# Reading edits to a minibinder against UPF0102 protein GCM10007966_14210

The target is the bacterial UPF0102 protein GCM10007966_14210.

Target sequence: MSQQIGFAAEEEAKEHLISQGLKLIETNYRSKLGEIDLIMRDKDYLVFIEVRARASKAYGGALASVNYQKQQKLIKTALFYLMQKKIHHNLPIRFDVVSLEGKPYQINWIKNAFGVGL

Starting binder: NELEKMTNDELGDVINQKYKYVMKWSADNIPGDEEQEGESPDIKKIRRLEKRASRLIYYLLEEGKKLSEKEKKKIMIKIIELLREIIKIIKKLQ

Co-folded model of the target and the binder:
Amino acid sequence: MSQQIGFAAEEEAKEHLISQGLKLIETNYRSKLGEIDLIMRDKDYLVFIEVRARASKAYGGALASVNYQKQQKLIKTALFYLMQKKIHHNLPIRFDVVSLEGKPYQINWIKNAFGVGL
Amino acid sequence: NELEKMTNDELGDVINQKYKYVMKWSADNIPGDEEQEGESPDIKKIRRLEKRASRLIYYLLEEGKKLSEKEKKKIMIKIIELLREIIKIIKKLQ
């Protein structure tokens, strides 16, 4: 039941982002370091996307639902993915969060939701 | 010295190779992403060096277009030095 809800949410997020002009590269990338729900291209950006499904609308938007530890794991996993492809590519990267909230789902797409602070 | 003679493309290849090795080893040998109670000083040091290397790599990916090739090279060499230090510790532990 919950796995089926997660799949539907990811498909809906994917379809929405495609309709907004993003191009799909890979879904459900898995590694020993972690997982990435969607990897897409948005013009010059390589975008790593976390998809969240929530029964009710979130306070403060989707960023509040991805805690710091999860953000760090996603960043680490994305860096590992990029190392397998060659680190010095000229494409800037971005981390987005897509939250599907309520019933029917309302999509809240947060571009550049988090990154590495120095 | 030998790193300064390398091109930025060559330095990038070295980073890819060493970072991949380090992260695979860490996934197999170091539990979790956060420091654990009772970890050896060597494991704690690997965690800290890995975090530093990852932050510099991410900085290059995010901000590299704003940096000159010379500035990128300095950062890449620093990353390689961090990764070499980690690998030295890994080899000590094996």

All structures and outcomes here are model predictions, so experiments might show something different.

## K70D

Q: K70D reverses a charge in helix 3 of the starting binder, which has no reliable pose on the target. Would you keep this mutant or drop it?

A: Either way; predicted binding hardly shifts. The pose remains uncertain, and the start stays as the incumbent, the best design so far.

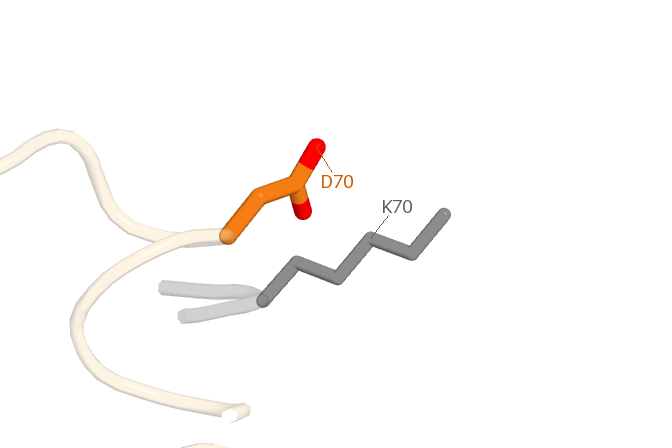
K70D, with no target residue near enough to draw; close-ups show old side chains gray, new ones orange and target residues blue. In every panel, a dashed line is a polar contact in that particular model; only those that persist from model to model count as bonds in the text.

## R55E

Q: Binder R55, in helix 2, has no assignable contacts. Does the charge reversal R55E disrupt association with the target?

A: No, predicted association is essentially unaffected. There is still no dependable pose, and the incumbent stays.

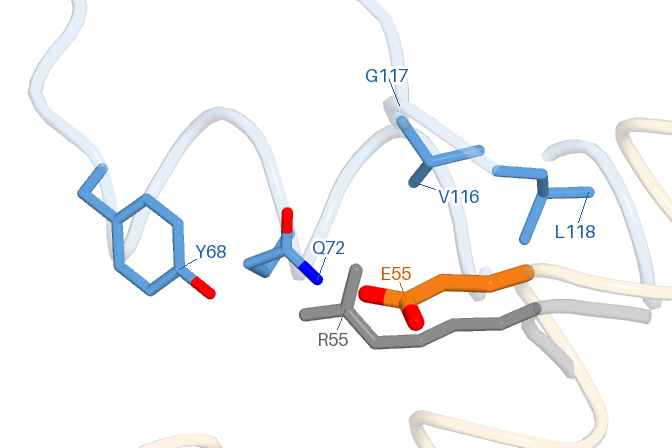
R55E with target Y68, Q72, V116, G117 and L118.

## N16V and Y19V

Q: Valines replace two helix 1 residues whose contacts are unknown. Is the effect on affinity positive, negative, or null?

A: Negative, by prediction, so both edits are dropped. No contacts explain it, though valine generally suits helices poorly.

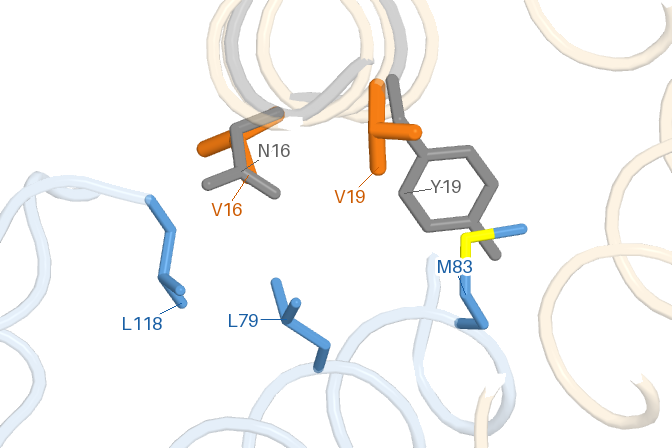
N16V and Y19V with target L79, M83 and L118, the old binder laid onto the new pose.

## K20I

Q: Binder K20, in helix 1, has no established partner. Would the binder bind better or worse after K20I?

A: Better, in the model, and this mutant becomes the incumbent. A defined pose appears, with I20 against target F80, M83 and Q84. That largely hydrophobic patch probably suits isoleucine better than charged lysine.

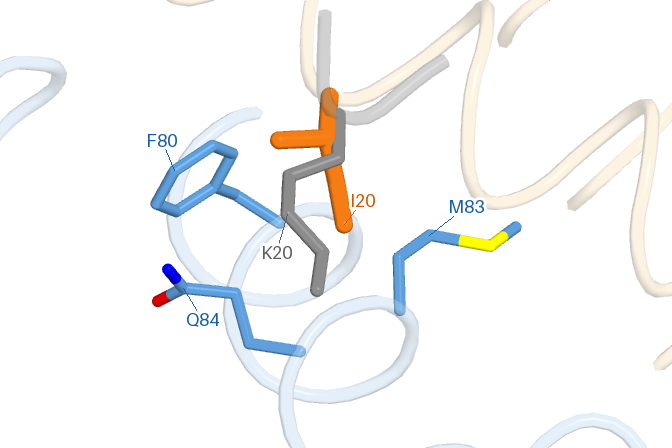
K20I with target F80, M83 and Q84.

## N16I and I20M

Q: In helix 1, binder N16 touches target M83, while I20 meets target F80, M83 and Q84. Would you keep or drop a mutant with N16I and I20M?

A: Drop it; predicted binding suffers. The pose becomes uncertain, and neither edit can be blamed separately.

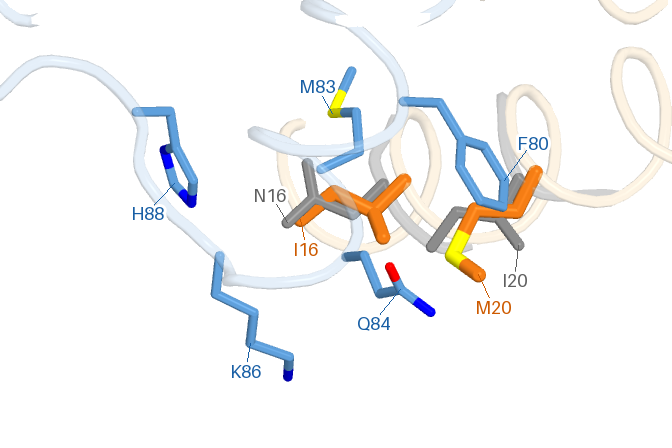
N16I and I20M with target F80, M83, Q84, K86 and H88.

## N16M

Q: N16M alone puts a longer, nonpolar side chain where asparagine rests on target M83. Does it disrupt association?

A: Yes, modelled association weakens, and the edit is dropped. No reliable pose shows why, but added hydrophobicity here seems insufficient to help.

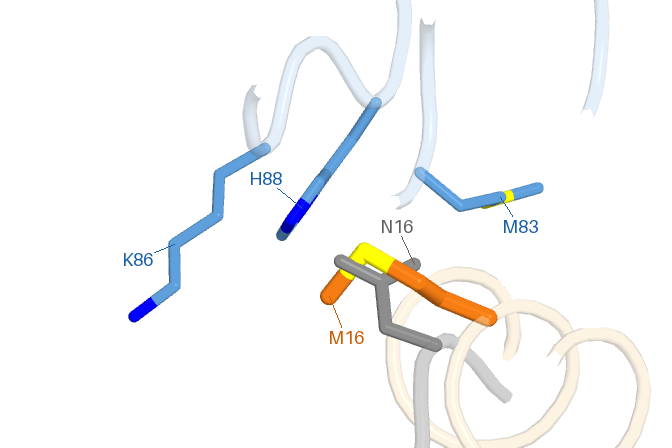
N16M with target M83, K86 and H88.

## E34F and S54W

Q: Binder loop residue E34 lies against target Q69, and S54 in helix 2 grazes target L79. Is the effect of E34F with S54W on affinity positive, negative, or null?

A: Strongly negative in the prediction; the incumbent stays. The mutant has no settled pose. Tryptophan may crowd the interface, or the loop may miss its glutamate.

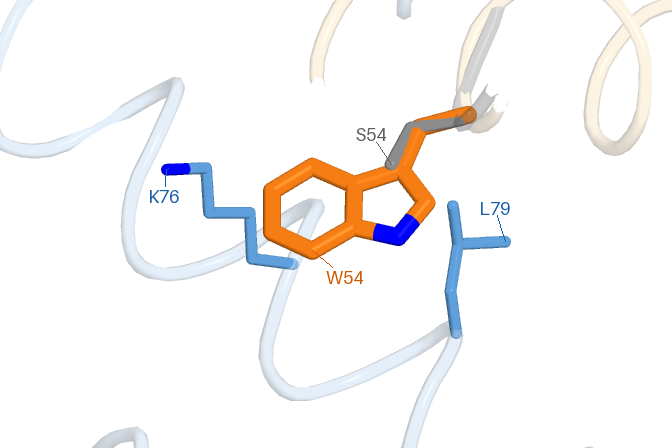
S54W laid onto the earlier design's pose, with target K76 and L79.

## M23W and K65L

Q: Binder M23 in helix 1 nestles among target L33, K76 and F80, while K65 in helix 2 brushes target N90. Would binding be better or worse after M23W and K65L?

A: Much worse, the model suggests, and both are dropped. Placement becomes unreliable. A rigid ring may not fit where flexible methionine does, though K65L could also be responsible.

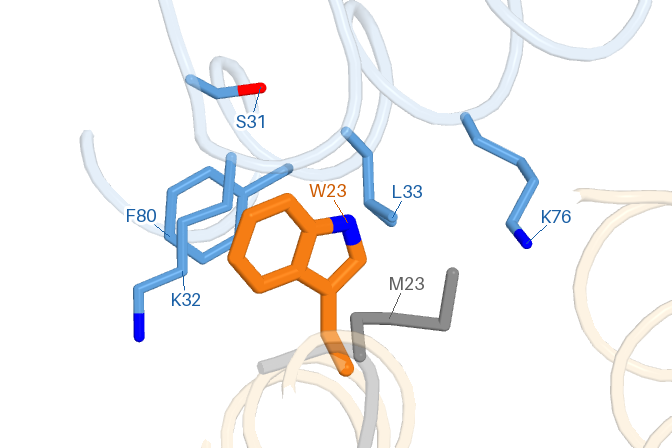
M23W with target S31, K32, L33, K76 and F80.

## N16F and K24R

Q: Along helix 1, binder N16 contacts target M83 and K24 contacts target F80. Would you keep or drop a mutant with N16F and K24R?

A: Drop it; predicted binding suffers badly. Arginine preserves the charge, yet the pair leaves no trustworthy pose to explain the loss.

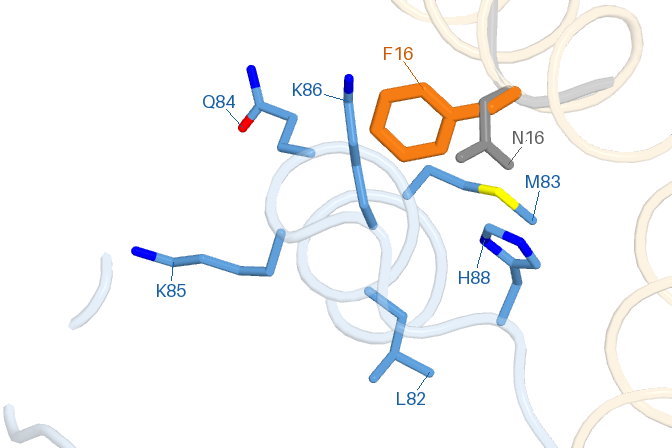
N16F laid onto the earlier design's pose, with target residues including M83, K86 and H88.

## Y19Q and D28A

Q: Also in helix 1, binder Y19 leans on target L79 and M83, and D28 forms a salt bridge with target K32. Do Y19Q and D28A disrupt association?

A: Yes, predicted association is severely disrupted, so neither is kept. The pose is unresolved. Losing the aromatic packing, the charge pair or both is a plausible cause.

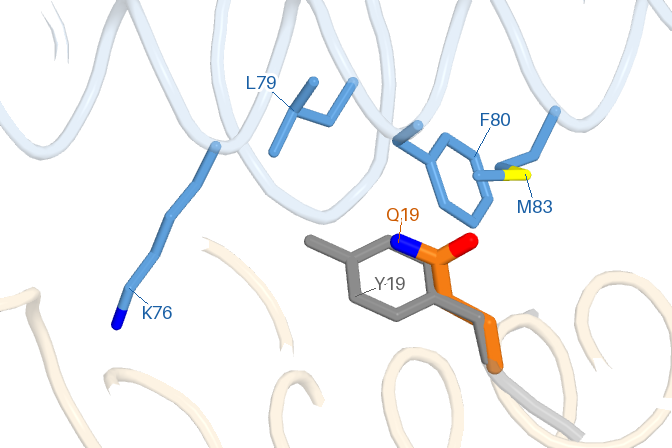
Y19Q laid onto the earlier design's pose, with target K76, L79, F80 and M83.

## K24F

Q: K24F places an aromatic ring where the binder's lysine meets target F80. Is the effect on affinity positive, negative, or null?

A: Negative, by a large computed margin, and the edit is dropped. No dependable pose remains. An aromatic neighbor on the target apparently does not guarantee that another ring will fit.

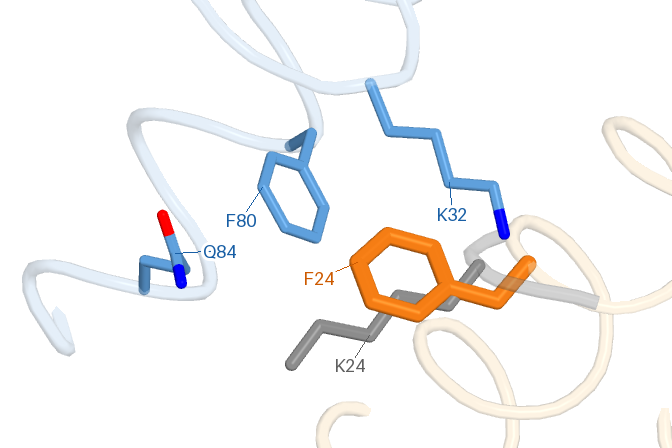
K24F with target K32, F80 and Q84.

## E50K and E62W

Q: In helix 2, binder E50 has no lasting target contact, and E62 just reaches target I93. Would binding be better or worse after E50K and E62W?

A: Worse, as modelled; the incumbent stays. With the pose uncertain, the shift in charge cannot be separated from the added bulk.

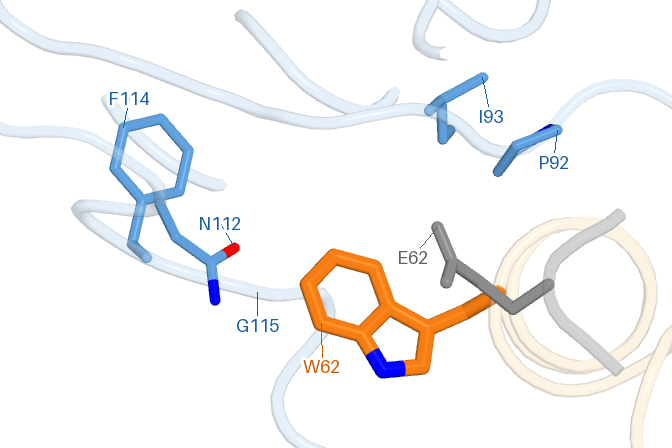
E62W with target P92, I93, N112, F114 and G115.

## N16W

Q: N16W swaps the binder's asparagine beside target M83 for the largest side chain. Would you keep this mutant or drop it?

A: Either way; predicted binding is about the same, so the incumbent stays. W16 touches target M83 and H89 and hydrogen-bonds to the latter. Binder R55 gains target Y68 and Q72, and binder Y58 gains target I75. However, I20 loses target Q84 and M23 loses target F80, so gains and losses may cancel.

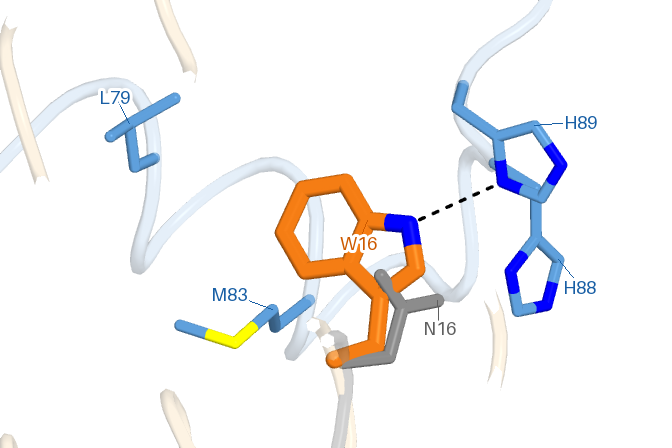
N16W with target L79, M83, H88 and H89, the old binder laid onto the new pose.

## S54I

Q: Binder S54 in helix 2 only skims target L79. Does S54I disrupt association?

A: No, predicted association is greatly promoted, and S54I joins K20I in the incumbent. I54 presses against target K76 and L79, probably filling space that serine leaves open. Binder Y19 also gains contact with target F80 and a hydrogen bond to the target's K76 backbone.

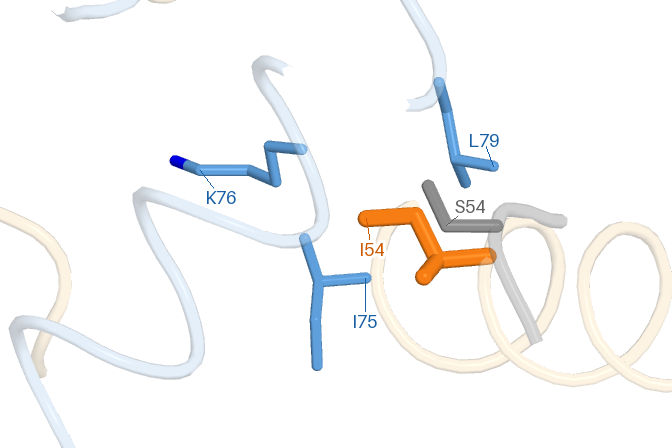
S54I with target I75, K76 and L79.

## N16L and K24Q

Q: Binder N16 and K24 still touch target M83 and F80, respectively. Is the effect of N16L with K24Q on affinity positive, negative, or null?

A: Sharply negative, by prediction, and both are dropped. The mutant lacks a clear pose, so contacts cannot say which edit does the damage.

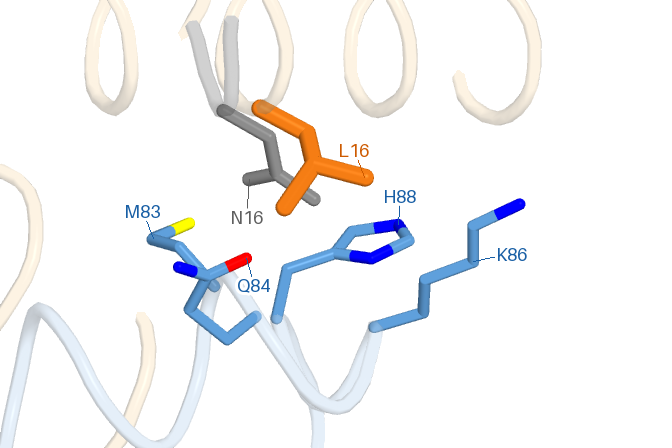
N16L with target M83, Q84, K86 and H88.

## A27L and D28E

Q: In helix 1, binder A27 touches target K32, and binder D28 forms a salt bridge with it. Would binding be better or worse after A27L and D28E?

A: Neither; it is expected to be similar, and the incumbent stays. The pose shifts: L27 meets target K73 and K76, while E28 finds no steady partner. Binder Y19 and I20 gain target L33 but lose target L79 and M83, respectively. The shift seems to trade one set of contacts for a comparable one.

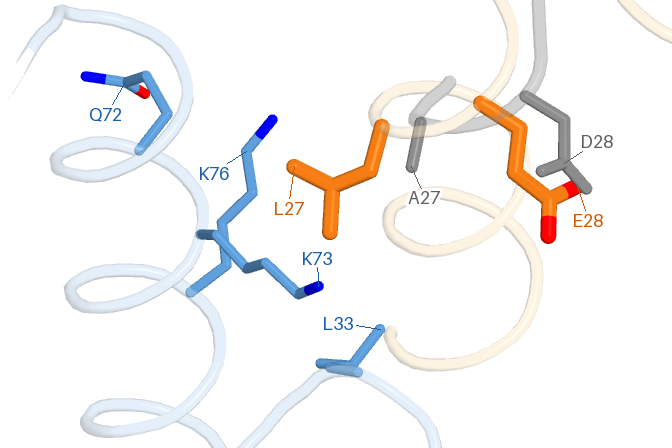
A27L and D28E with target L33, Q72, K73 and K76, the old binder laid onto the new pose.

## N16S and K24E

Q: N16S shortens the binder side chain at target M83, and K24E reverses the charge beside target F80. Would you keep this mutant or drop it?

A: Keep it; predicted binding improves, and both edits enter the incumbent. S16 retains target M83 and hydrogen-bonds to its backbone, while E24 touches target K32 and F80. Contacts also rearrange elsewhere: binder L61 gains target H88 and H89, for example, while I57 loses target M83. The new hydrogen bond or an acid near lysine may help, but neither edit is tested alone.

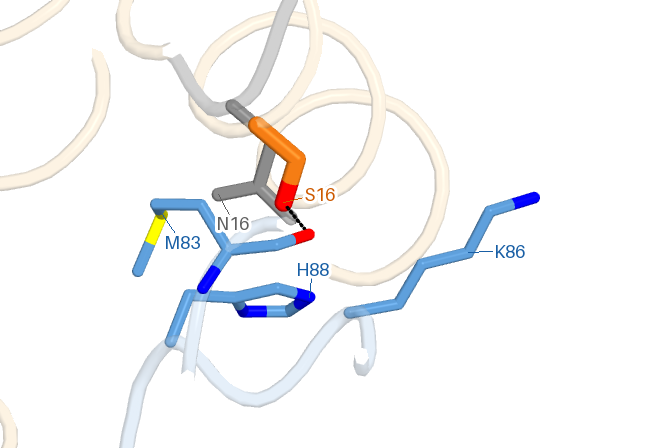
N16S with target M83, K86 and H88.

## E62N

Q: Binder E62 in helix 2 makes only glancing contact with target P92 and I93. Does E62N disrupt association?

A: No, modelled association is promoted, and this mutant becomes the incumbent. N62 rests on target P92 and hydrogen-bonds to the target's I93 backbone, while binder L61 gains target I87. A shorter, neutral amide, able to donate hydrogen bonds, probably suits this strand better than glutamate.

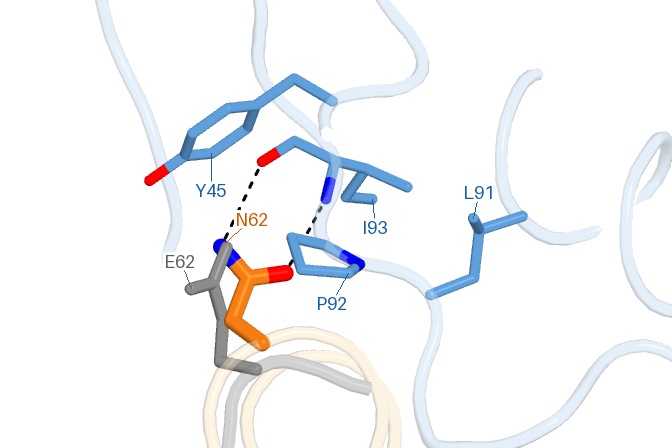
E62N with target Y45, L91, P92 and I93.

## What this target wants from a binder

The best design overall carries N16S, K20I, K24E, S54I and E62N. It is predicted to bind far better than the start, with a confidently modelled interface.

Final binder: NELEKMTNDELGDVISQKYIYVMEWSADNIPGDEEQEGESPDIKKIRRLEKRAIRLIYYLLNEGKKLSEKEKKKIMIKIIELLREIIKIIKKLQ

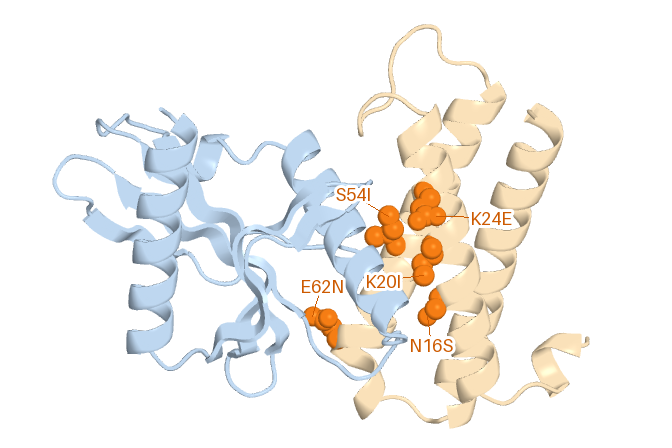
The final complex, with the target pale blue, the binder pale orange and side chains that differ from the start as orange spheres.

The predictions favor hydrophobic packing on the target helix bearing K76, L79, F80 and M83, supplied by binder Y19, I20, M23, I54 and I57. Single edits support isoleucine at 20 and 54. Binder R55, Y58 and L61 extend the interface toward target V116, I93 and the loop around H89.

Around this core, they favor short polar side chains that bond to the target's backbone: asparagine at 62 and, together with E24, serine at 16. Acidic binder residues face target lysines, with E24 and D28 at K32, and D33 at K76.

They disfavor methionine at binder position 16 and phenylalanine at 24. Size alone does not explain position 16, since tryptophan is tolerated there. Replacing Y19, or placing tryptophan at 23, 54 or 62, also looks unfavorable, though that evidence comes only from paired edits.